Nanobody mutations against a Thiomicrorhabdus helix-hairpin-helix protein

Target sequence: MKSIRSLLTALALSILSFQAAASPVNVNTASVEEISSALKGIGPAKAQAISDFCQQKKCTTAEDLLQVKGIGEKTLAKISADLQFE

Starting nanobody (VHH) sequence: EVQVVESGGGLVQPGGSLRLSCAASGFDFSGSNKYVGWYRQAPGNQHERVAIILSEGITYYPDSVKGRFTISRDNAKNTGYLQMNSLKSEDTAVYYCATIERSDDGTLTYYWGQGTQVTVSS

Structure prediction before any mutation:
Amino acid sequence: MKSIRSLLTALALSILSFQAAASPVNVNTASVEEISSALKGIGPAKAQAISDFCQQKKCTTAEDLLQVKGIGEKTLAKISADLQFE
Amino acid sequence: EVQVVESGGGLVQPGGSLRLSCAASGFDFSGSNKYVGWYRQAPGNQHERVAIILSEGITYYPDSVKGRFTISRDNAKNTGYLQMNSLKSEDTAVYYCATIERSDDGTLTYYWGQGTQVTVSS
Repeated sequence: MKSIRSLLTALALSILSFQAAASPVNVNTASVEEISSALKGIGPAKAQAISDFCQQKKCTTAEDLLQVKGIGEKTLAKISADLQFE
Repeated sequence: EVQVVESGGGLVQPGGSLRLSCAASGFDFSGSNKYVGWYRQAPGNQHERVAIILSEGITYYPDSVKGRFTISRDNAKNTGYLQMNSLKSEDTAVYYCATIERSDDGTLTYYWGQGTQVTVSS
């Protein structure tokens, strides 16, 4: 009886942790660490490049990021759902 | 010497349709990092991107045309297309095709056509 209840509680906590990490990121205002953490496959170097580009020229659409080194069309397709601009 | 030539513009009534064509020479559509974009400019207005299609077929549209315009490409013919449905008077503009090459550093090189007039009027 106690082990089943403990298992269900652990599953609920794991699900909540996952959902909290899946929020879209505003690439115009977020820190480099926030960009890297929110965008799958985006390490610190690419996150820095995104931040630098969008600070120089406000990003308004996902395809704006094609102008960032290391962000080609396949990478863009993977991250597009997690991008915010406003 | 890249050349880009648009065709298919004309006069149409509101609610009508047009299909624009973009024929390119000296630019190979096959491969990666080769895109086609359609842009428009009305008198007294800034230019606006209305569609872009990437090398693997991913498309982007602004809200002003989403659901009404469809971009496509035929790599064997080096030709891009813009199908424009449910046309409105505010769609009246000169439409420009661009063929676009992205370098590894993210630099976009644009090759523009001369433009084709689209007029939506009753």

The target was a helix-hairpin-helix domain-containing protein from Thiomicrorhabdus, possibly a single domain of it. Its site comprised the helical residues A62, E63, L66, Q67, E73, L76, A77 and S80 and the loop residues T61, V68, K69 and I71. Residues are numbered sequentially along each chain, without an antibody scheme. All structures and binding outcomes here were computed, and none was measured.

In the starting nanobody, Y35 of CDR1 lay against target L66, while framework R49 formed a salt bridge with target E63 and a hydrogen bond to T61. CDR2 covered helical parts of the site through I52, L54, S55, E56 and Y60. From CDR3, R102 hydrogen-bonded to the target backbone at L66, V68 and I71, and L108 rested on target Q67. Each round was compared with the baseline, the best design up to that point, and every mutation was in the nanobody.

1. E56S/D104S/T109K gave a far better predicted binder and became the baseline. In CDR2, E56 had formed a salt bridge with target K74, but had also held its negative charge close to target E73. S56 gave up the bridge and the packing on both residues, kept a backbone hydrogen bond to E73 and added a side-chain one. In CDR3, S104 lost a marginal contact with target K69, and position 109 had no lasting contact before or after. Nanobody R49 now leaned on target T61 instead of hydrogen-bonding to it, Y60 traded target E63 for S80, and R102 lost its bond to target V68. Replacing charge repulsion with a hydrogen bond plausibly helped, but no mutation was tested alone.

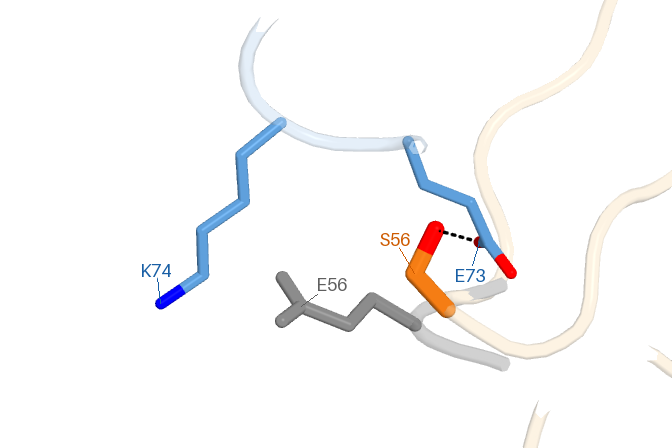
E56S near target E73 and K74, with the old side chain in gray, the new one in orange and target residues in blue. In every panel, a dashed line is a polar contact in that particular model; a bond that most other predictions lack is treated as absent in the text.

2. L54H was predicted to bind far more weakly. This CDR2 leucine had packed against target L66 and E73, whereas the variant could not be placed reliably, leaving its contacts unknown. A flat, polar imidazole probably substituted poorly for an aliphatic side chain beside the target leucine.

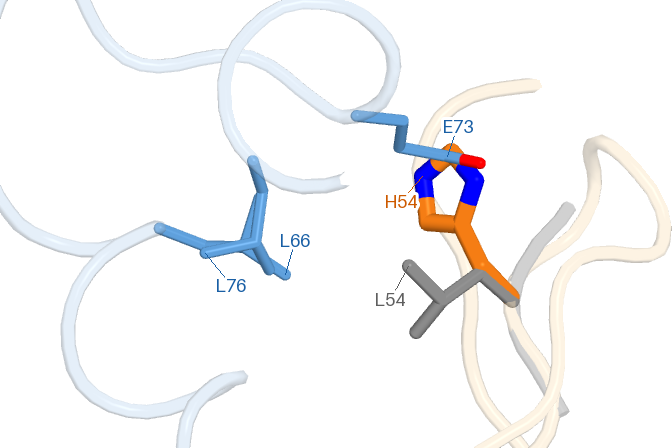
L54H laid onto the baseline pose, with target L66, E73 and L76.

3. With L108N in CDR3, the design was expected to be a much weaker binder. L108 had rested on target Q67, and no dependable complex emerged with asparagine. Although glutamine ends in a polar amide, its methylene groups offer a packing surface that leucine may have covered better.

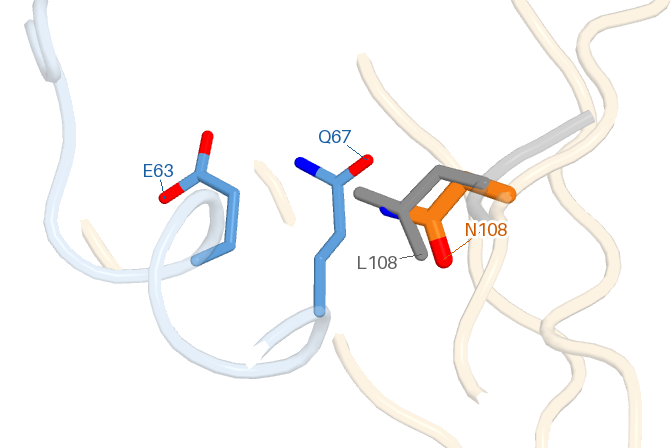
L108N overlaid on the baseline pose, beside target E63 and Q67.

4. Y35F/Y60H/T107Q made a far poorer predicted binder. Y35 had contacted target L66, Y60 had covered target A62, L76 and S80, and T107 in CDR3 had only grazed target Q67. The variant's binding geometry was uncertain. Losing the hydroxyl at 35, shrinking the ring at 60 or lengthening the side chain at 107 could each have contributed.

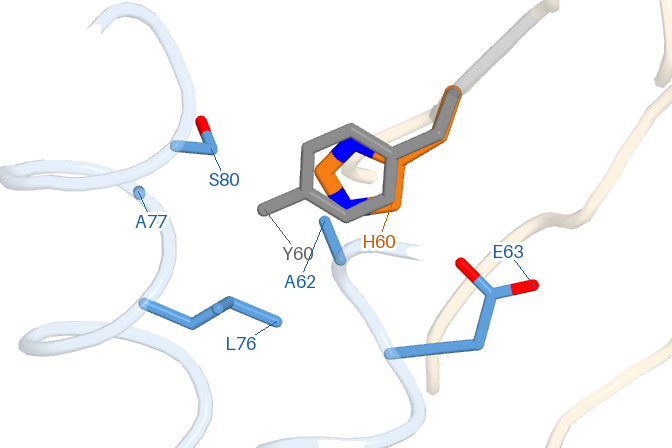
Y60H laid onto the baseline pose, with target A62, E63, L76, A77 and S80.

5. The CDR2 mutation I52E was predicted to bind much more weakly. Isoleucine had packed against target E63, and the glutamate variant found no convincing orientation. A likely cause was the placement of one carboxylate beside another, at a target residue already paired with nanobody R49.

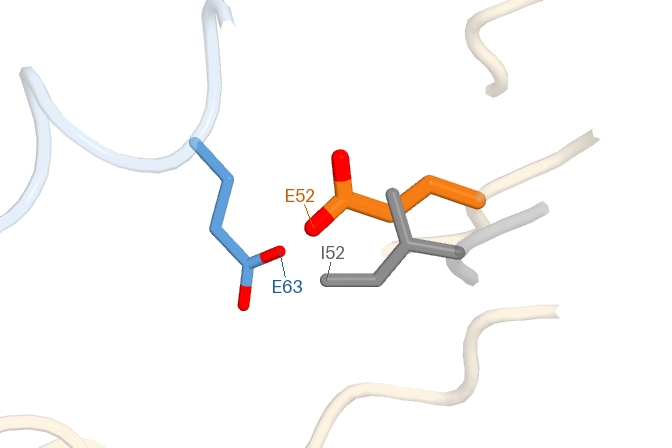
I52E beside target E63.

6. G106S was predicted to bind more tightly and was carried forward. Glycine at this CDR3 position had only brushed target L66 and Q67, whereas serine packed against Q67. The added side chain may have filled a small gap, and it may also have limited the loop flexibility that glycine allows.

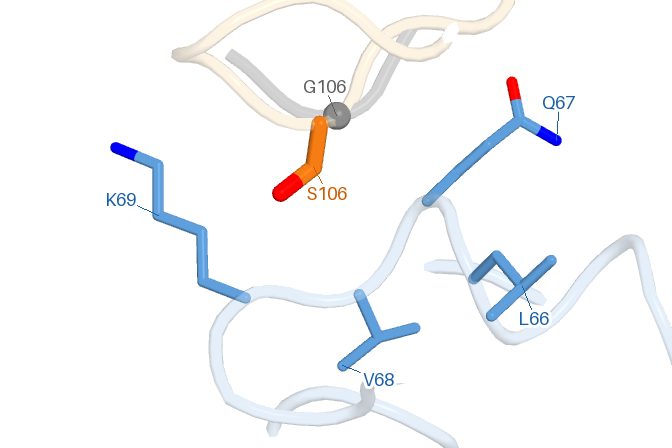
G106S with target L66, Q67, V68 and K69.

7. Y35H/S55R/S106T was expected to be a far weaker binder. In the baseline, Y35 met target L66, S55 made a backbone hydrogen bond to target E73, and S106 met target Q67. No trustworthy arrangement replaced these contacts. Arginine near a target glutamate might look attractive, but its effect could not be separated from those of the smaller ring at 35 and the branching at 106.

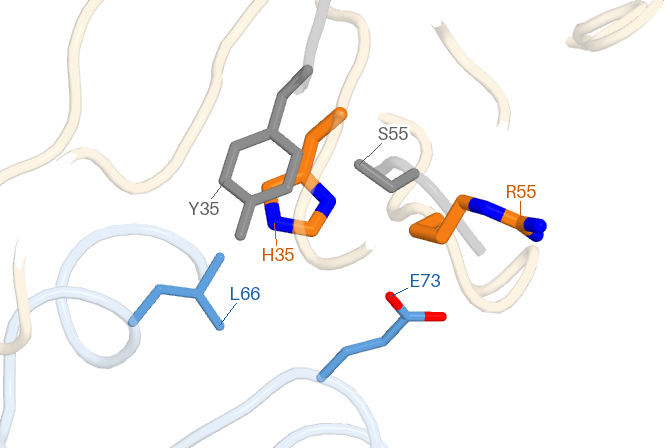
Y35H and S55R with target L66 and E73.

8. I58Y, in CDR2, produced a much poorer predicted binder. Isoleucine had made only glancing contact with target E73 and A77, while tyrosine packed against E73, K74 and A77. Nanobody R49 and S56 also gained packing on target E63 and E73, respectively. These contacts did not explain the decline, a reminder that a fuller interface need not be a better one.

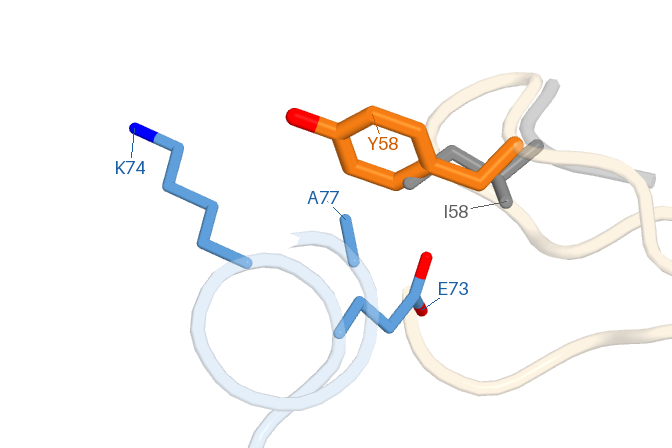
I58Y with target E73, K74 and A77.

9. After L108G, the nanobody was predicted to bind far more weakly. The mutation removed the side chain that had covered target Q67, and the complex was no longer well defined. Lost packing, perhaps compounded by a looser CDR3, was a reasonable explanation.

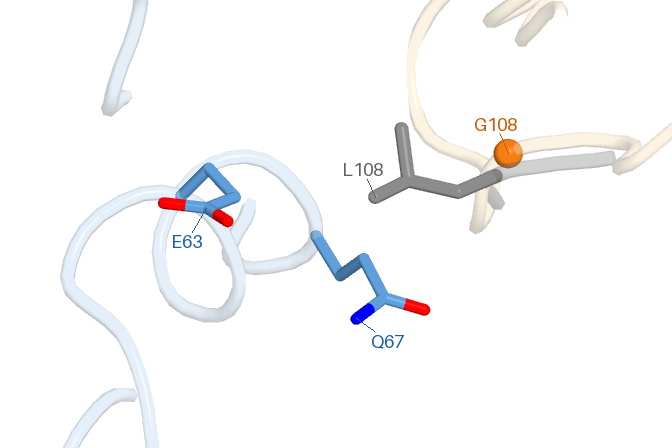
L108G superimposed on the baseline pose, with target E63 and Q67.

10. Y60R was expected to yield a much weaker binder. In this baseline, the CDR2 tyrosine lay against target L76 and S80, and the arginine variant had no reliable placement. An aromatic ring probably suited this partly hydrophobic helix surface better than a flexible, charged chain, even with target E63 nearby.

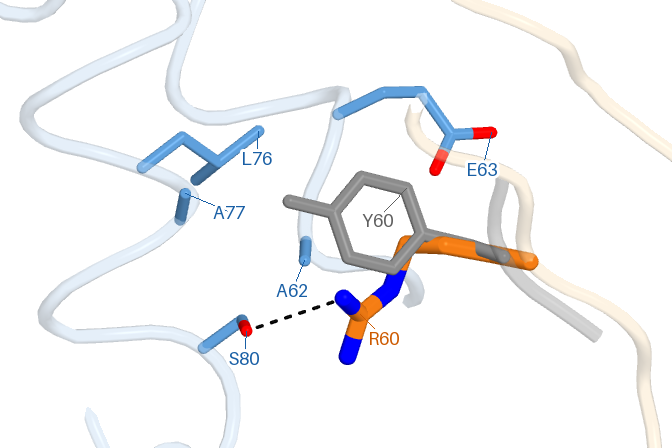
Y60R with target A62, E63, L76, A77 and S80.

11. L108S was a far poorer predicted binder. Leucine's contact with target Q67 gave way to an unresolved interface. Serine can hydrogen-bond to an amide in principle, but like asparagine and glycine it apparently lacked the nonpolar bulk useful here.

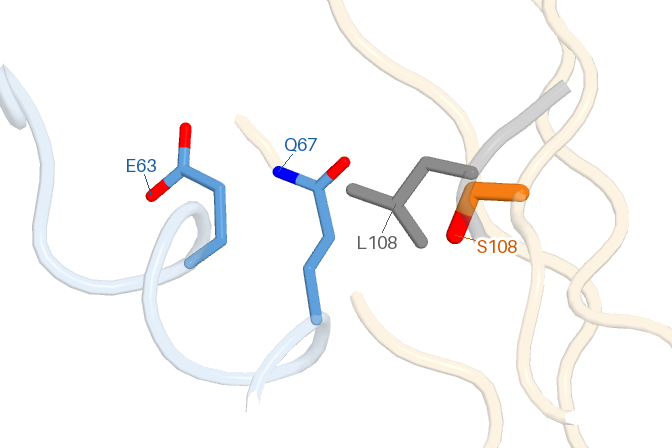
L108S laid onto the baseline pose, near target E63 and Q67.

12. R102K was predicted to bind about as tightly as the baseline, which kept arginine. R102 had packed on target L66 and hydrogen-bonded to the backbone of L66 and I71, while lysine retained only the bond to L66. Backbone carbonyls carry partial negative charge, so a slender, positive hydrogen-bond donor may have mattered more than the exact set of bonds.

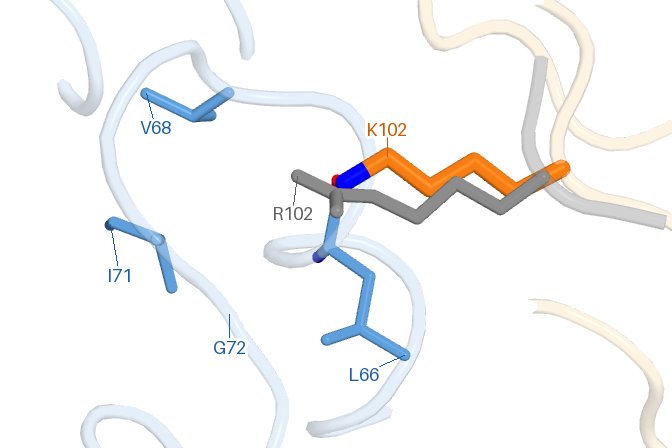
R102K with target L66, V68, I71 and G72.

13. I58S left predicted binding essentially unchanged and was not adopted. Isoleucine had skimmed target E73 and A77, serine skimmed only A77, and nanobody Y35 gained contact with target E73. Position 58 seemed to contribute little, although round 8 showed that it did not accept every side chain.

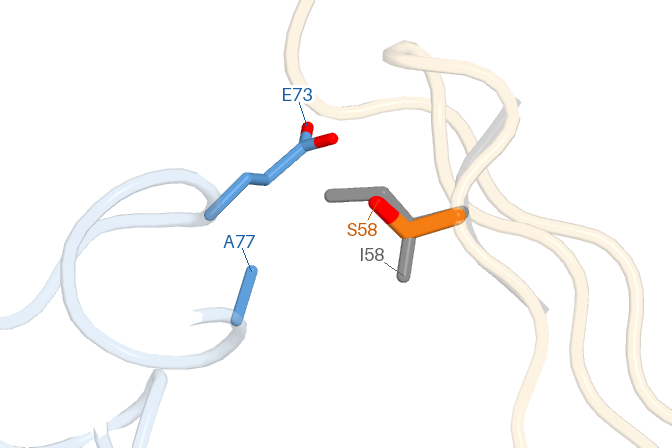
I58S with target E73 and A77.

14. A much weaker binder was expected from R102W. Arginine had reached the target backbone at L66 and I71, whereas the tryptophan variant could not be positioned with confidence. The rigid, uncharged indole presumably could not approach the carbonyls as arginine and lysine did.

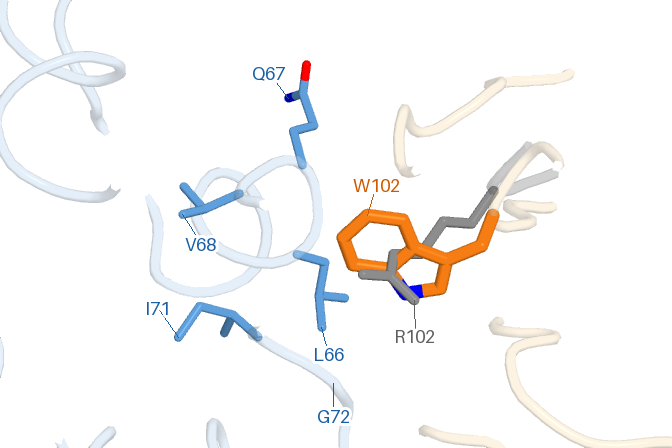
R102W with target L66, Q67, V68, I71 and G72.

15. Y35W resulted in a far poorer predicted binder. The CDR1 tyrosine had packed against target L66, and no clear binding mode remained with tryptophan. The larger ring may not have fitted. Phenylalanine and histidine had also appeared here in much poorer designs, suggesting a preference for tyrosine itself, though both came with other mutations.

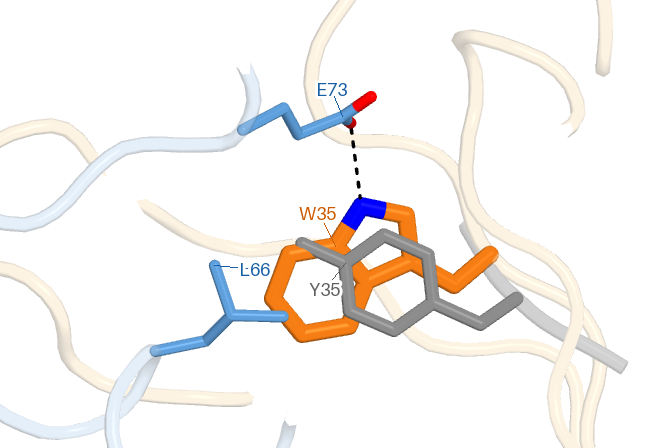
Y35W with target L66 and E73.

16. S106L was expected to be a stronger binder and became the baseline. Serine had packed only against target Q67, whereas leucine reached both Q67 and K69. Nanobody L108 also gained a backbone hydrogen bond to target Q67. Leucine probably covered the aliphatic stems of these polar target residues and helped seat CDR3, extending the trend from glycine to serine.

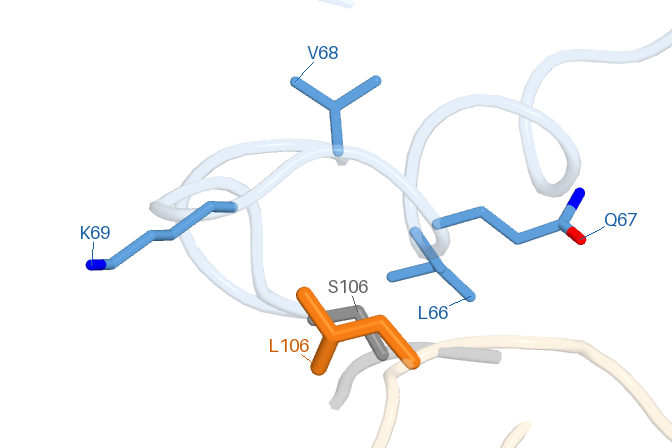
S106L with target L66, Q67, V68 and K69.

17. L108R was predicted to bind far more weakly. L108 had supplied both packing and a backbone hydrogen bond at target Q67, and the arginine variant had no credible fit. Neither length nor a positive charge near target E63 and D64 replaced leucine, consistent with a need for compact, nonpolar bulk.

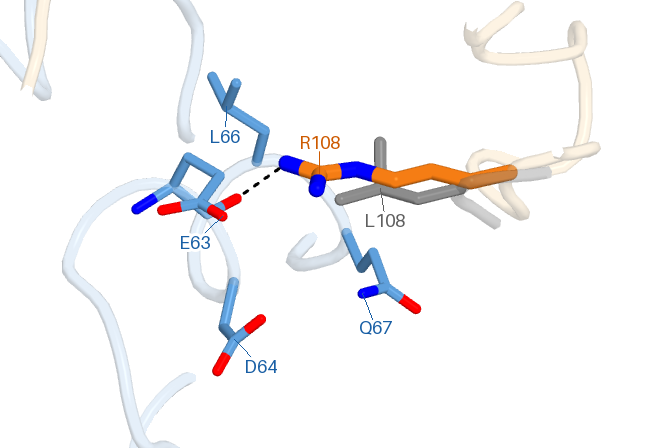
L108R with target E63, D64, L66 and Q67.

18. R102W, now on the baseline carrying L106, again gave a much poorer predicted binder. Arginine had still packed on target L66 and bonded to the backbone of L66 and I71, while the variant's placement was doubtful. The extra packing at position 106 evidently did not compensate.

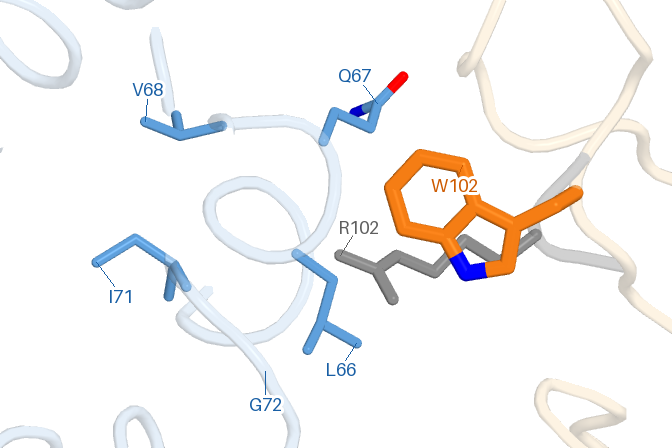
R102W in the L106 design, with target L66, Q67, V68, I71 and G72.

The best design came from round 16 and carried E56S/D104S/G106L/T109K relative to the start. It was a far better predicted binder than the starting nanobody, with a confidently modelled interface.

Final sequence: EVQVVESGGGLVQPGGSLRLSCAASGFDFSGSNKYVGWYRQAPGNQHERVAIILSSGITYYPDSVKGRFTISRDNAKNTGYLQMNSLKSEDTAVYYCATIERSSDLTLKYYWGQGTQVTVSS

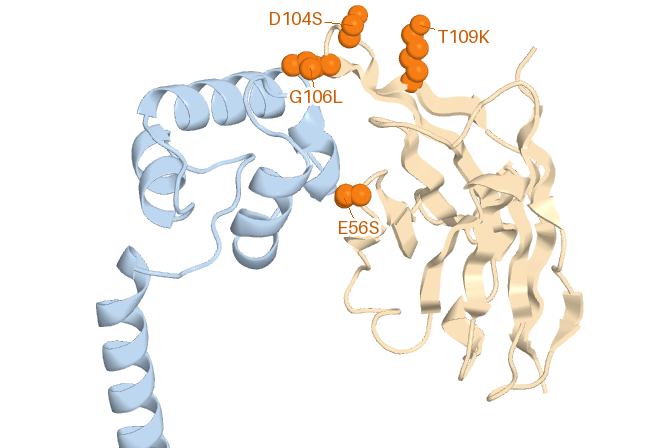
The whole final complex, with the target in pale blue, the nanobody in pale orange and side chains that differ from the start as orange spheres.

Against this target, the predictions favored nonpolar and aromatic packing: nanobody Y35 and L54 on target L66, Y60 on target L76 and S80, and leucines at 106 and 108 around target Q67, with L106 also reaching target K69. They favored a long, positive donor at nanobody position 102, either arginine or lysine, facing the target backbone near L66. A small, neutral donor at 56 appeared to suit target E73, although that mutation was never isolated. Nanobody R49 kept its salt bridge to target E63 but was never varied, and I52 packed on the same glutamate.

The predictions disfavored an acidic side chain at nanobody position 52, histidine at 54, arginine at 60, and small, polar or charged replacements at 108. They also disfavored tryptophan at 35 or 102 and tyrosine at 58, even though that tyrosine touched more of the target.